# A helical minibinder against an actinomycete NUDIX hydrolase

The binder covered a surface of an actinomycete NUDIX hydrolase formed by a loop, the helix that follows it and neighboring strands. All structures and binding outcomes here were computed, and none was measured experimentally.

Target sequence: MNREKIHQAKNFALYSESFSTPKSGEIRKISYVDQPGVAIAVPILQDGSIMLVEQWRPLIGQTLLECPGGKVEKGETPEMGLRRELSEEVGLRPATLRPLGHFYSSVGASTERIHCFVATDFSSADRSVKDKERITLKKFKEAELLDILRTTILPDGKTQIALTSYFSSKGI

Starting binder sequence: NNREQIIAMLRELAQAVKGFLEYLREELEEIKNGKGLSEEERKELIEDIIESLKNFAEYVREMAEEIAKLAEKSQ

The two are predicted to dock like this:
Amino acid sequence: MNREKIHQAKNFALYSESFSTPKSGEIRKISYVDQPGVAIAVPILQDGSIMLVEQWRPLIGQTLLECPGGKVEKGETPEMGLRRELSEEVGLRPATLRPLGHFYSSVGASTERIHCFVATDFSSADRSVKDKERITLKKFKEAELLDILRTTILPDGKTQIALTSYFSSKGI
Amino acid sequence: NNREQIIAMLRELAQAVKGFLEYLREELEEIKNGKGLSEEERKELIEDIIESLKNFAEYVREMAEEIAKLAEKSQ
Repeated sequence: MNREKIHQAKNFALYSESFSTPKSGEIRKISYVDQPGVAIAVPILQDGSIMLVEQWRPLIGQTLLECPGGKVEKGETPEMGLRRELSEEVGLRPATLRPLGHFYSSVGASTERIHCFVATDFSSADRSVKDKERITLKKFKEAELLDILRTTILPDGKTQIALTSYFSSKGI
Repeated sequence: NNREQIIAMLRELAQAVKGFLEYLREELEEIKNGKGLSEEERKELIEDIIESLKNFAEYVREMAEEIAKLAEKSQ
């Protein structure tokens, strides 16, 4: 497929590309964002509680409850990027990462793939100064999160999906 | 069940090494044979590789520390 770069931003590029429709052969021109993958964790602490974060999201003007994680950088696997982000954001190093799978955040407009893991068996690490200033740690009992998930949808969709997937894997 | 955890971490590390070597090979080929790259674009690729190397080295160091802790507990 021939693609045309329309704009290069710091962390993504905007492209225009033509695709043939499988049944009709009709050509569709689609504008989309090519951006790196993301890895996030459901971190289960030794006492069974789940560690999440609250983070200010300027594009929507709100602080959101989120699974910790971030962008998978060049040369990283999702696991490698997640370990780095957990250390920096929450000060935890998991021994065990169990994959929950991945999904596309907005498949009609973006190549972004979100990788989800359950993270366990933690040792301590130092949080980055930058992340201490912008991210607040929040601990939850499983019952608290289940109650939230039963009564509403979290505004951060990737967190909703990861938590729901985790609880589903336990037969809930 | 530390033995199974150690094996799992070693497998993850092996996959990370494999992926990183593929990334380096691809980036070196682009620097060497990439047509249409400006000198500034080549410098950016090299800078990206250096940052990726630093991140990879830290990852390997941290994985080794965790594996060593697990091995010590198994004794």

Each variant was built on and compared with the incumbent, the best design up to that point. Mutations refer to the binder, whose first and second helices faced the target.

## The loop and helix faces

The first variant combined Met9→Ala, Gly19→Lys and Ser52→Ile. Met9 had rested on target Ala95, Gly19 had no steady partner, and Ser52 had hydrogen-bonded to the backbone of target Lys74. The predicted effect was neutral. Lys19 reached target Gly75, Glu76 and Thr77, perhaps offsetting the loss of the Met9 contact and the hydrogen bond.

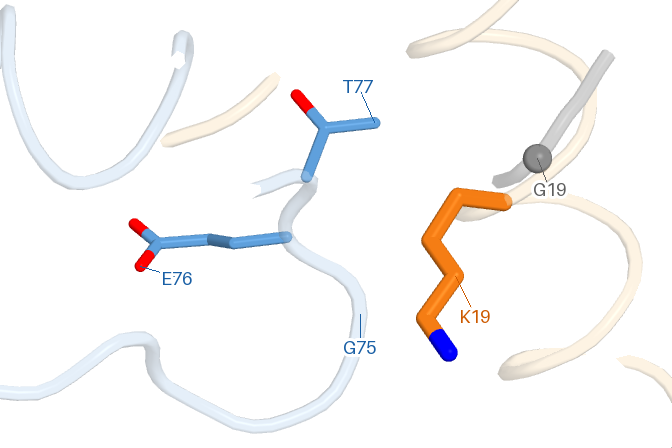
Gly19→Lys beside target Gly75, Glu76 and Thr77, with the old side chain gray, the new one orange and target residues blue. The close-ups each come from a single predicted structure, whose polar contacts are dashed; only those that persist from model to model count as bonds in the text.

Met9→Val, Tyr59→Ile and Lys69→Ser altered residues that had contacted target Ala95, Met80 and Arg83, and (lightly) Ser123, respectively. The calculation strongly disfavored this variant and could not place it reliably. Losing Tyr59's broad ring may have mattered, although that mutation was not isolated.

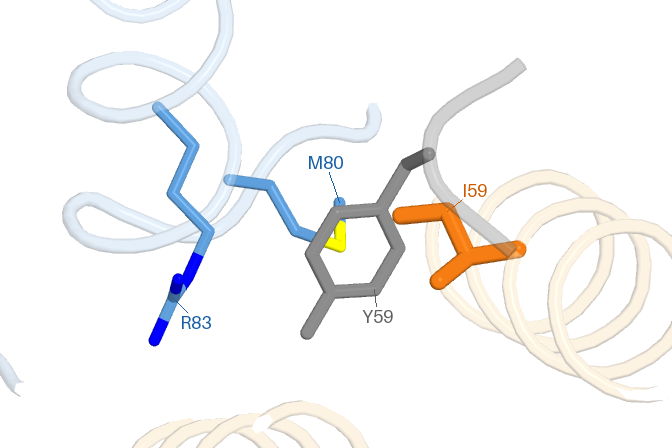
Tyr59→Ile with target Met80 and Arg83.

Next came Met9→Leu, Tyr23→Asp and Phe56→Leu. Besides Met9 on target Ala95, these involved Tyr23 on target Lys74 and Gly75, and Phe56 on target Met80. The variant underperformed badly in silico, with no dependable binding geometry. Removing two aromatic rings plausibly cost too much packing surface.

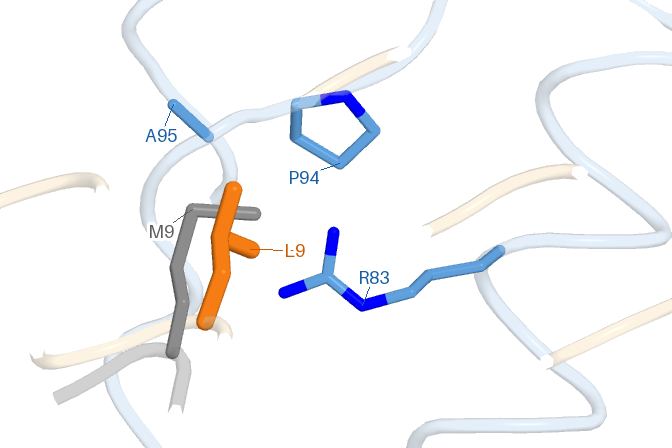
Met9→Leu with target Arg83, Pro94 and Ala95.

Tyr23→Arg and Asp48→Asn replaced the ring on target Lys74 and Gly75 and an acid at the fringe of that lysine. The predicted effect was strongly negative, and the pose was uncertain. Both mutations made the binder more positive near Lys74, which may have repelled it.

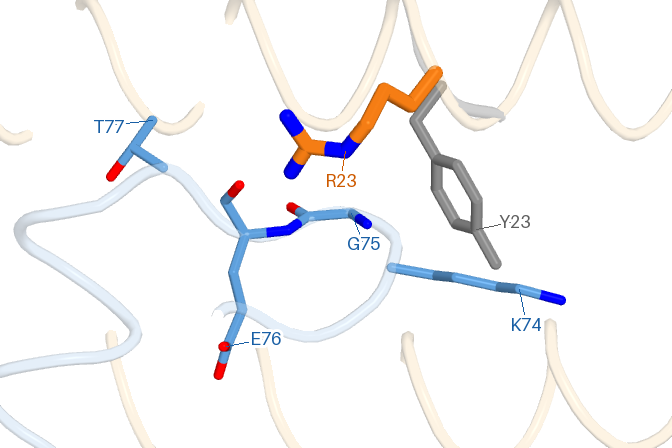
Tyr23→Arg, overlaid on the incumbent's pose, with target Lys74, Gly75, Glu76 and Thr77.

## The rim and nearby contacts

Arg3→Ile changed an N-terminal residue with no steady target contact. The calculation was essentially indifferent. Ile3 also stayed clear of the target, consistent with a position outside the interface.

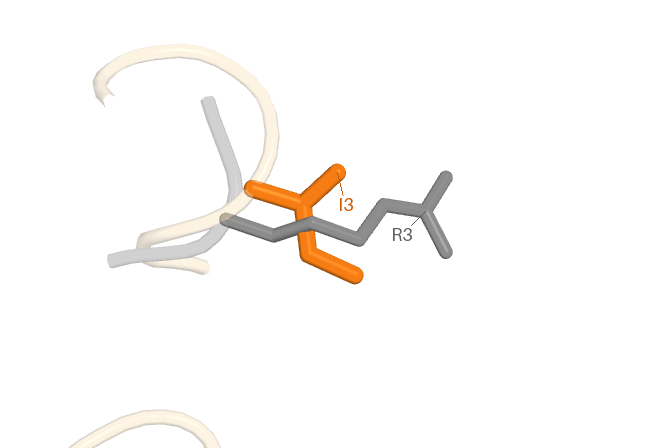
Close-up of Arg3→Ile, with no target residue near enough to draw.

Ser52→Glu and Met63→Asp put acids in place of the hydrogen-bond partner of target Lys74 and a methionine lying against target Arg83. The pair was heavily disfavored by the calculation, which found no convincing arrangement. Although both target residues were basic, they may have needed close packing more than an opposite charge.

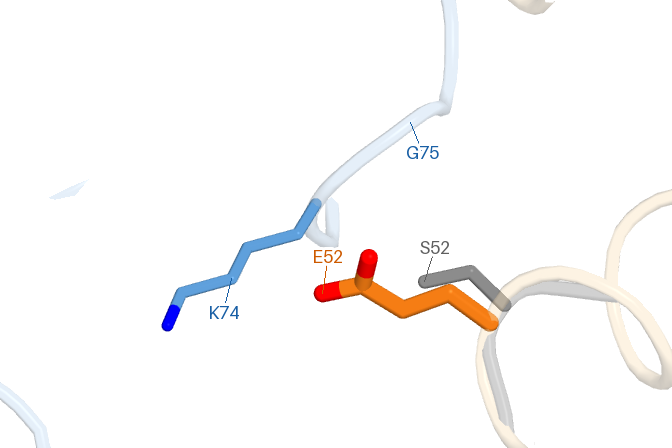
Ser52→Glu, overlaid on the incumbent's pose, with target Lys74 and Gly75.

Gln15→Glu changed a residue grazing target Thr77, while Glu51→Lys changed one without a steady partner. This variant outperformed the incumbent in silico and replaced it. Glu15 still grazed Thr77, and Lys51 lightly met target Glu73. Better charge matching there was possible, but such faint contacts did not clearly explain the gain.

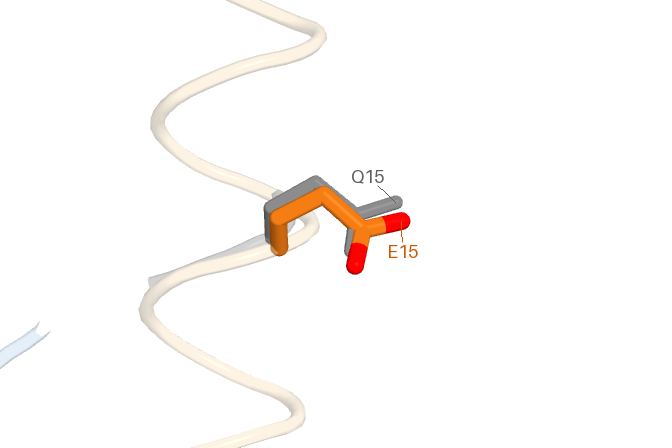
Close-up of Gln15→Glu, with no target residue near enough to draw.

## The loop and strand contacts

Met9→Glu and Tyr23→Trp changed the residues covering target Ala95 and target Lys74 and Gly75, respectively. The predicted effect was sharply negative. Both new side chains kept those partners, so the contacts alone offered no explanation. A charge against nonpolar Ala95, or an oversized ring on the loop, might have been responsible.

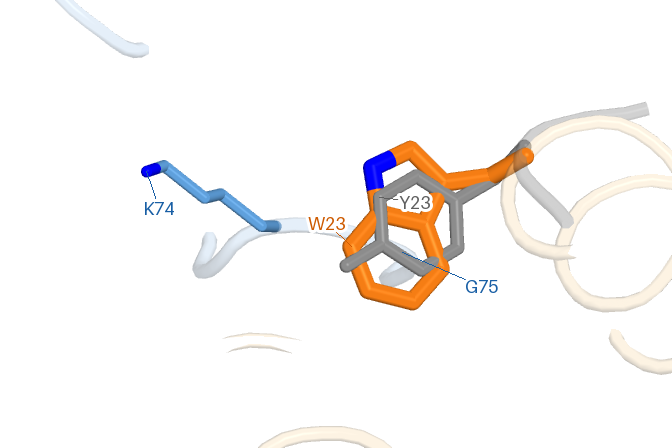
Tyr23→Trp with target Lys74 and Gly75.

Tyr23→Asp was then paired with Arg61→Thr, removing the ring on target Lys74 and Gly75 and a positive charge near target Arg93. The variant fell far below the incumbent in silico and could not be positioned with confidence. Any relief of repulsion apparently failed to compensate for the lost ring.

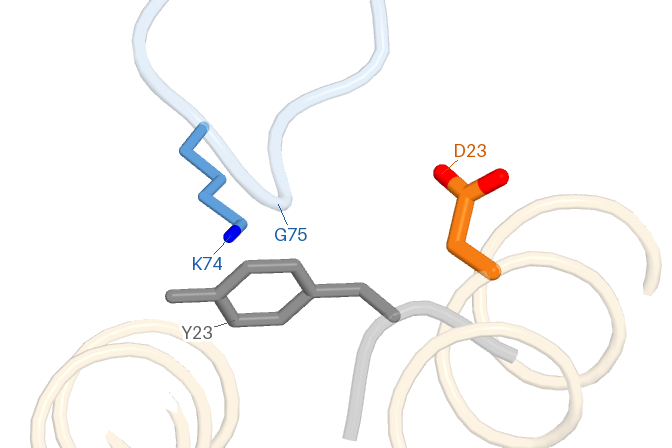
Tyr23→Asp with target Lys74 and Gly75.

Glu66→Ile replaced a second-helix residue that had hydrogen-bonded to target Ser123. The calculation favored it, and it became the incumbent. Ile66 settled against target Ala95. This single mutation suggested that nonpolar contact with the strand was worth more than an exposed hydrogen bond, for which water competes.

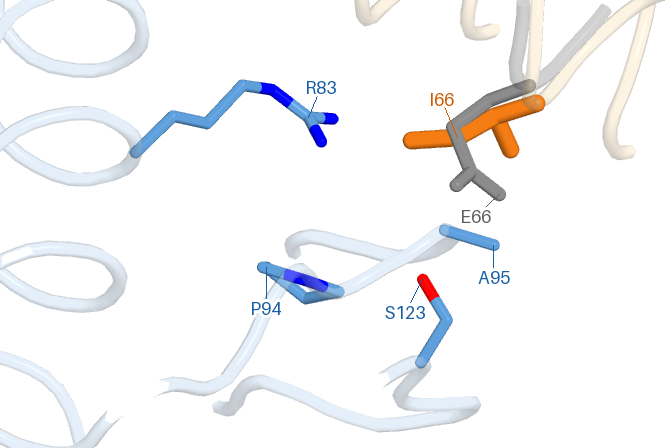
Glu66→Ile with target Arg83, Pro94, Ala95 and Ser123.

## The target helix and its flanks

Tyr59→Arg, Met63→Ile and Ile66→Val altered the residues on target Met80 and Arg83, on Arg83, and on Ala95, respectively. Together they had a large negative predicted effect. Those contacts persisted, but Arg59 approached the like-charged target Arg84, a plausible source of repulsion. Binder Asp48 and Ser52 also lost their polar bonds to target Lys74, while binder Glu62 gained a hydrogen bond to target Ser87.

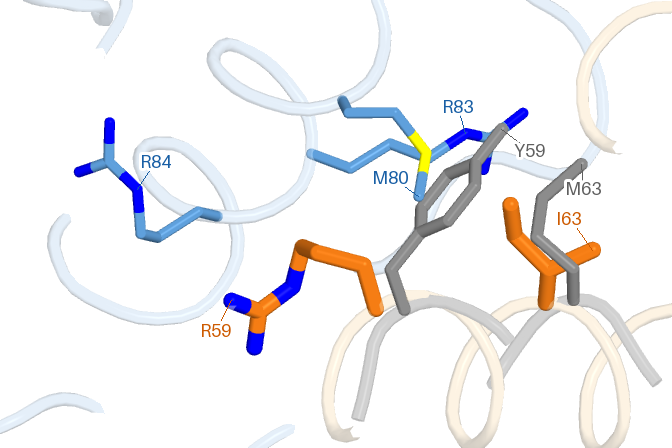
Tyr59→Arg and Met63→Ile with target Met80, Arg83 and Arg84.

Phe20→Thr shrank a side chain resting on target Gly75. Predicted binding hardly moved, and the incumbent stayed. Thr20 only skimmed target Gly75 and Met80. Binder Asn55 gained a hydrogen bond to target Glu73 as binder Ser52 lost its own to target Lys74, suggesting that this edge could readjust.

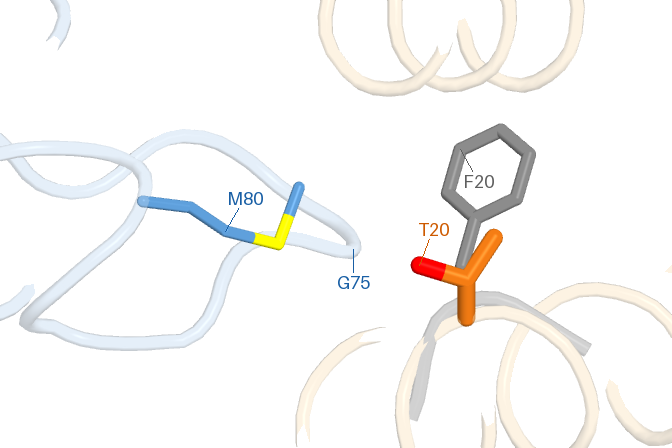
Phe20→Thr with target Gly75 and Met80.

Glu12→Arg came with Glu58→Asp. Glu12 had lain against target Glu79 and formed a salt bridge with target Arg83, whereas Glu58 had only brushed target Arg93. The variant was strongly disfavored, and its modelled placement was unreliable. Turning the salt bridge into a like-charge pairing seemed the likelier cause.

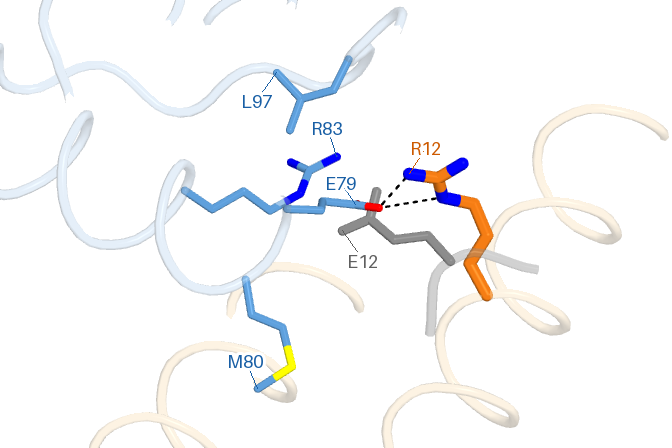
Glu12→Arg with target Glu79, Met80, Arg83 and Leu97.

Met9→Leu and Gly19→Lys were combined with Ser74→Leu. Of the old residues, only Met9 had a steady partner, target Ala95. The predicted effect was positive, making this the incumbent. Leu9 lightly touched target Arg83 and Ala95, Lys19 lay along target Glu76 and Thr77, and binder Leu74 made no steady contact. Binder Asp48 lost its salt bridge to target Lys74. Lys19 may have helped by adding surface near an acid, though it had also appeared in the neutral first variant.

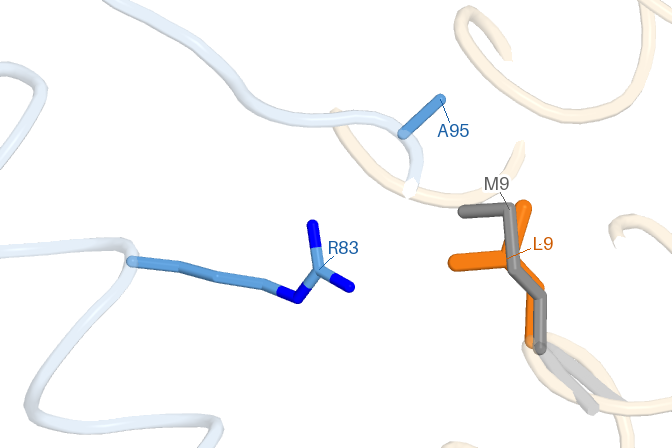
Met9→Leu with target Arg83 and Ala95.

## The interface edges

Ile7→Glu changed a residue with no steady target contact, and Glu62→Met one lying against target Arg93. The variant performed about as well as the incumbent in silico and was not kept. Met62 contacted target Arg83 as well as Arg93, perhaps trading charge attraction for packing.

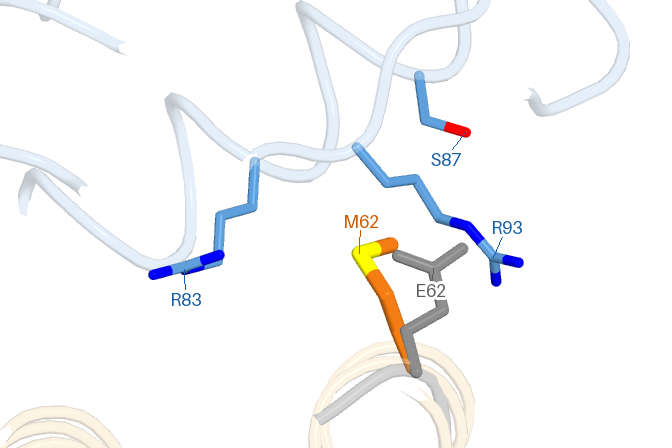
Glu62→Met with target Arg83, Ser87 and Arg93.

Asn2→Thr, Ala16→Gly and Ser52→Asn involved a noncontacting residue and two that grazed target Thr77 and Lys74, respectively. The calculation showed no clear preference, so the incumbent remained. Gly16 skimmed target Thr77 and Met80, and Asn52 skimmed target Glu73 and Lys74. Binder Lys19 and Glu62 gained contacts with target Gly75 and Ser87, respectively, apparently to little net effect.

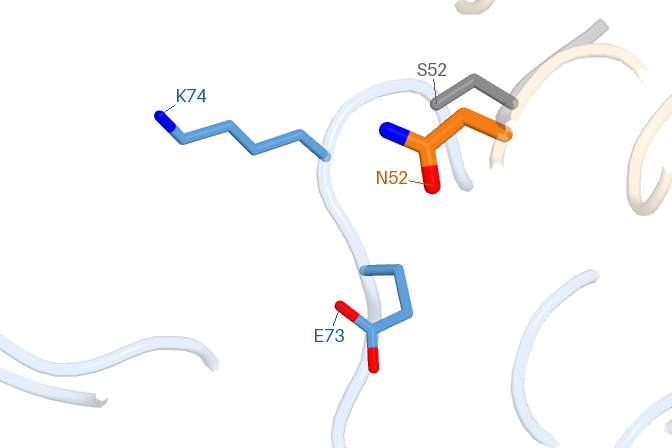
Ser52→Asn with target Glu73 and Lys74.

## The resulting interface

The best design carried Met9→Leu, Gln15→Glu, Gly19→Lys, Glu51→Lys, Glu66→Ile and Ser74→Leu. It far outperformed the starting binder in silico, with a confidently predicted interface.

Final binder sequence: NNREQIIALLRELAEAVKKFLEYLREELEEIKNGKGLSEEERKELIEDIIKSLKNFAEYVREMAEIIAKLAEKLQ

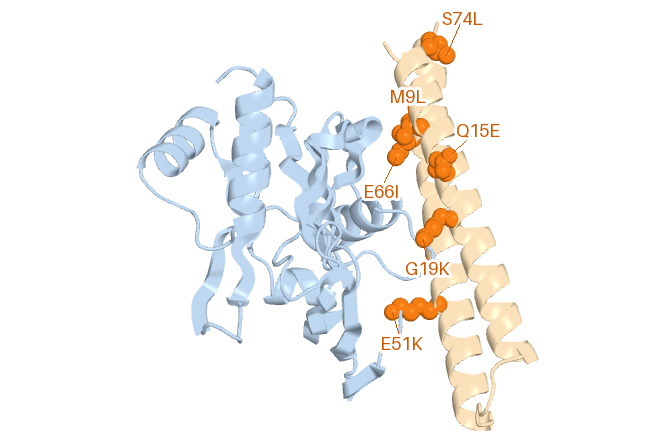
The final complex, with the target pale blue, the binder pale orange and side chains differing from the start as orange spheres.

The predictions favored a binder that covered target Met80 and Arg83 with aromatic and nonpolar side chains (Phe56, Tyr59, Met63), paired acidic Glu12 with target Arg83, and laid Tyr23 on target Lys74 and Gly75. The clearest single preference was for nonpolar isoleucine over glutamate at position 66, against target Ala95. At the edges, the best model had Gln5 hydrogen-bonded to target Thr96 and Asp121, Glu65 salt-bridged to target Arg93, and Lys19 and Lys51 near the acidic residues of the target loop. Positions 3, 20 and 62 tolerated the substitutions tried.

The calculations argued against replacing Tyr23 or Tyr59, placing positive charge at 12 or 59 near the target's arginines, and putting acids at 9, 52 or 63. Each of those mutations was tested alongside others, so its individual cost remained an inference.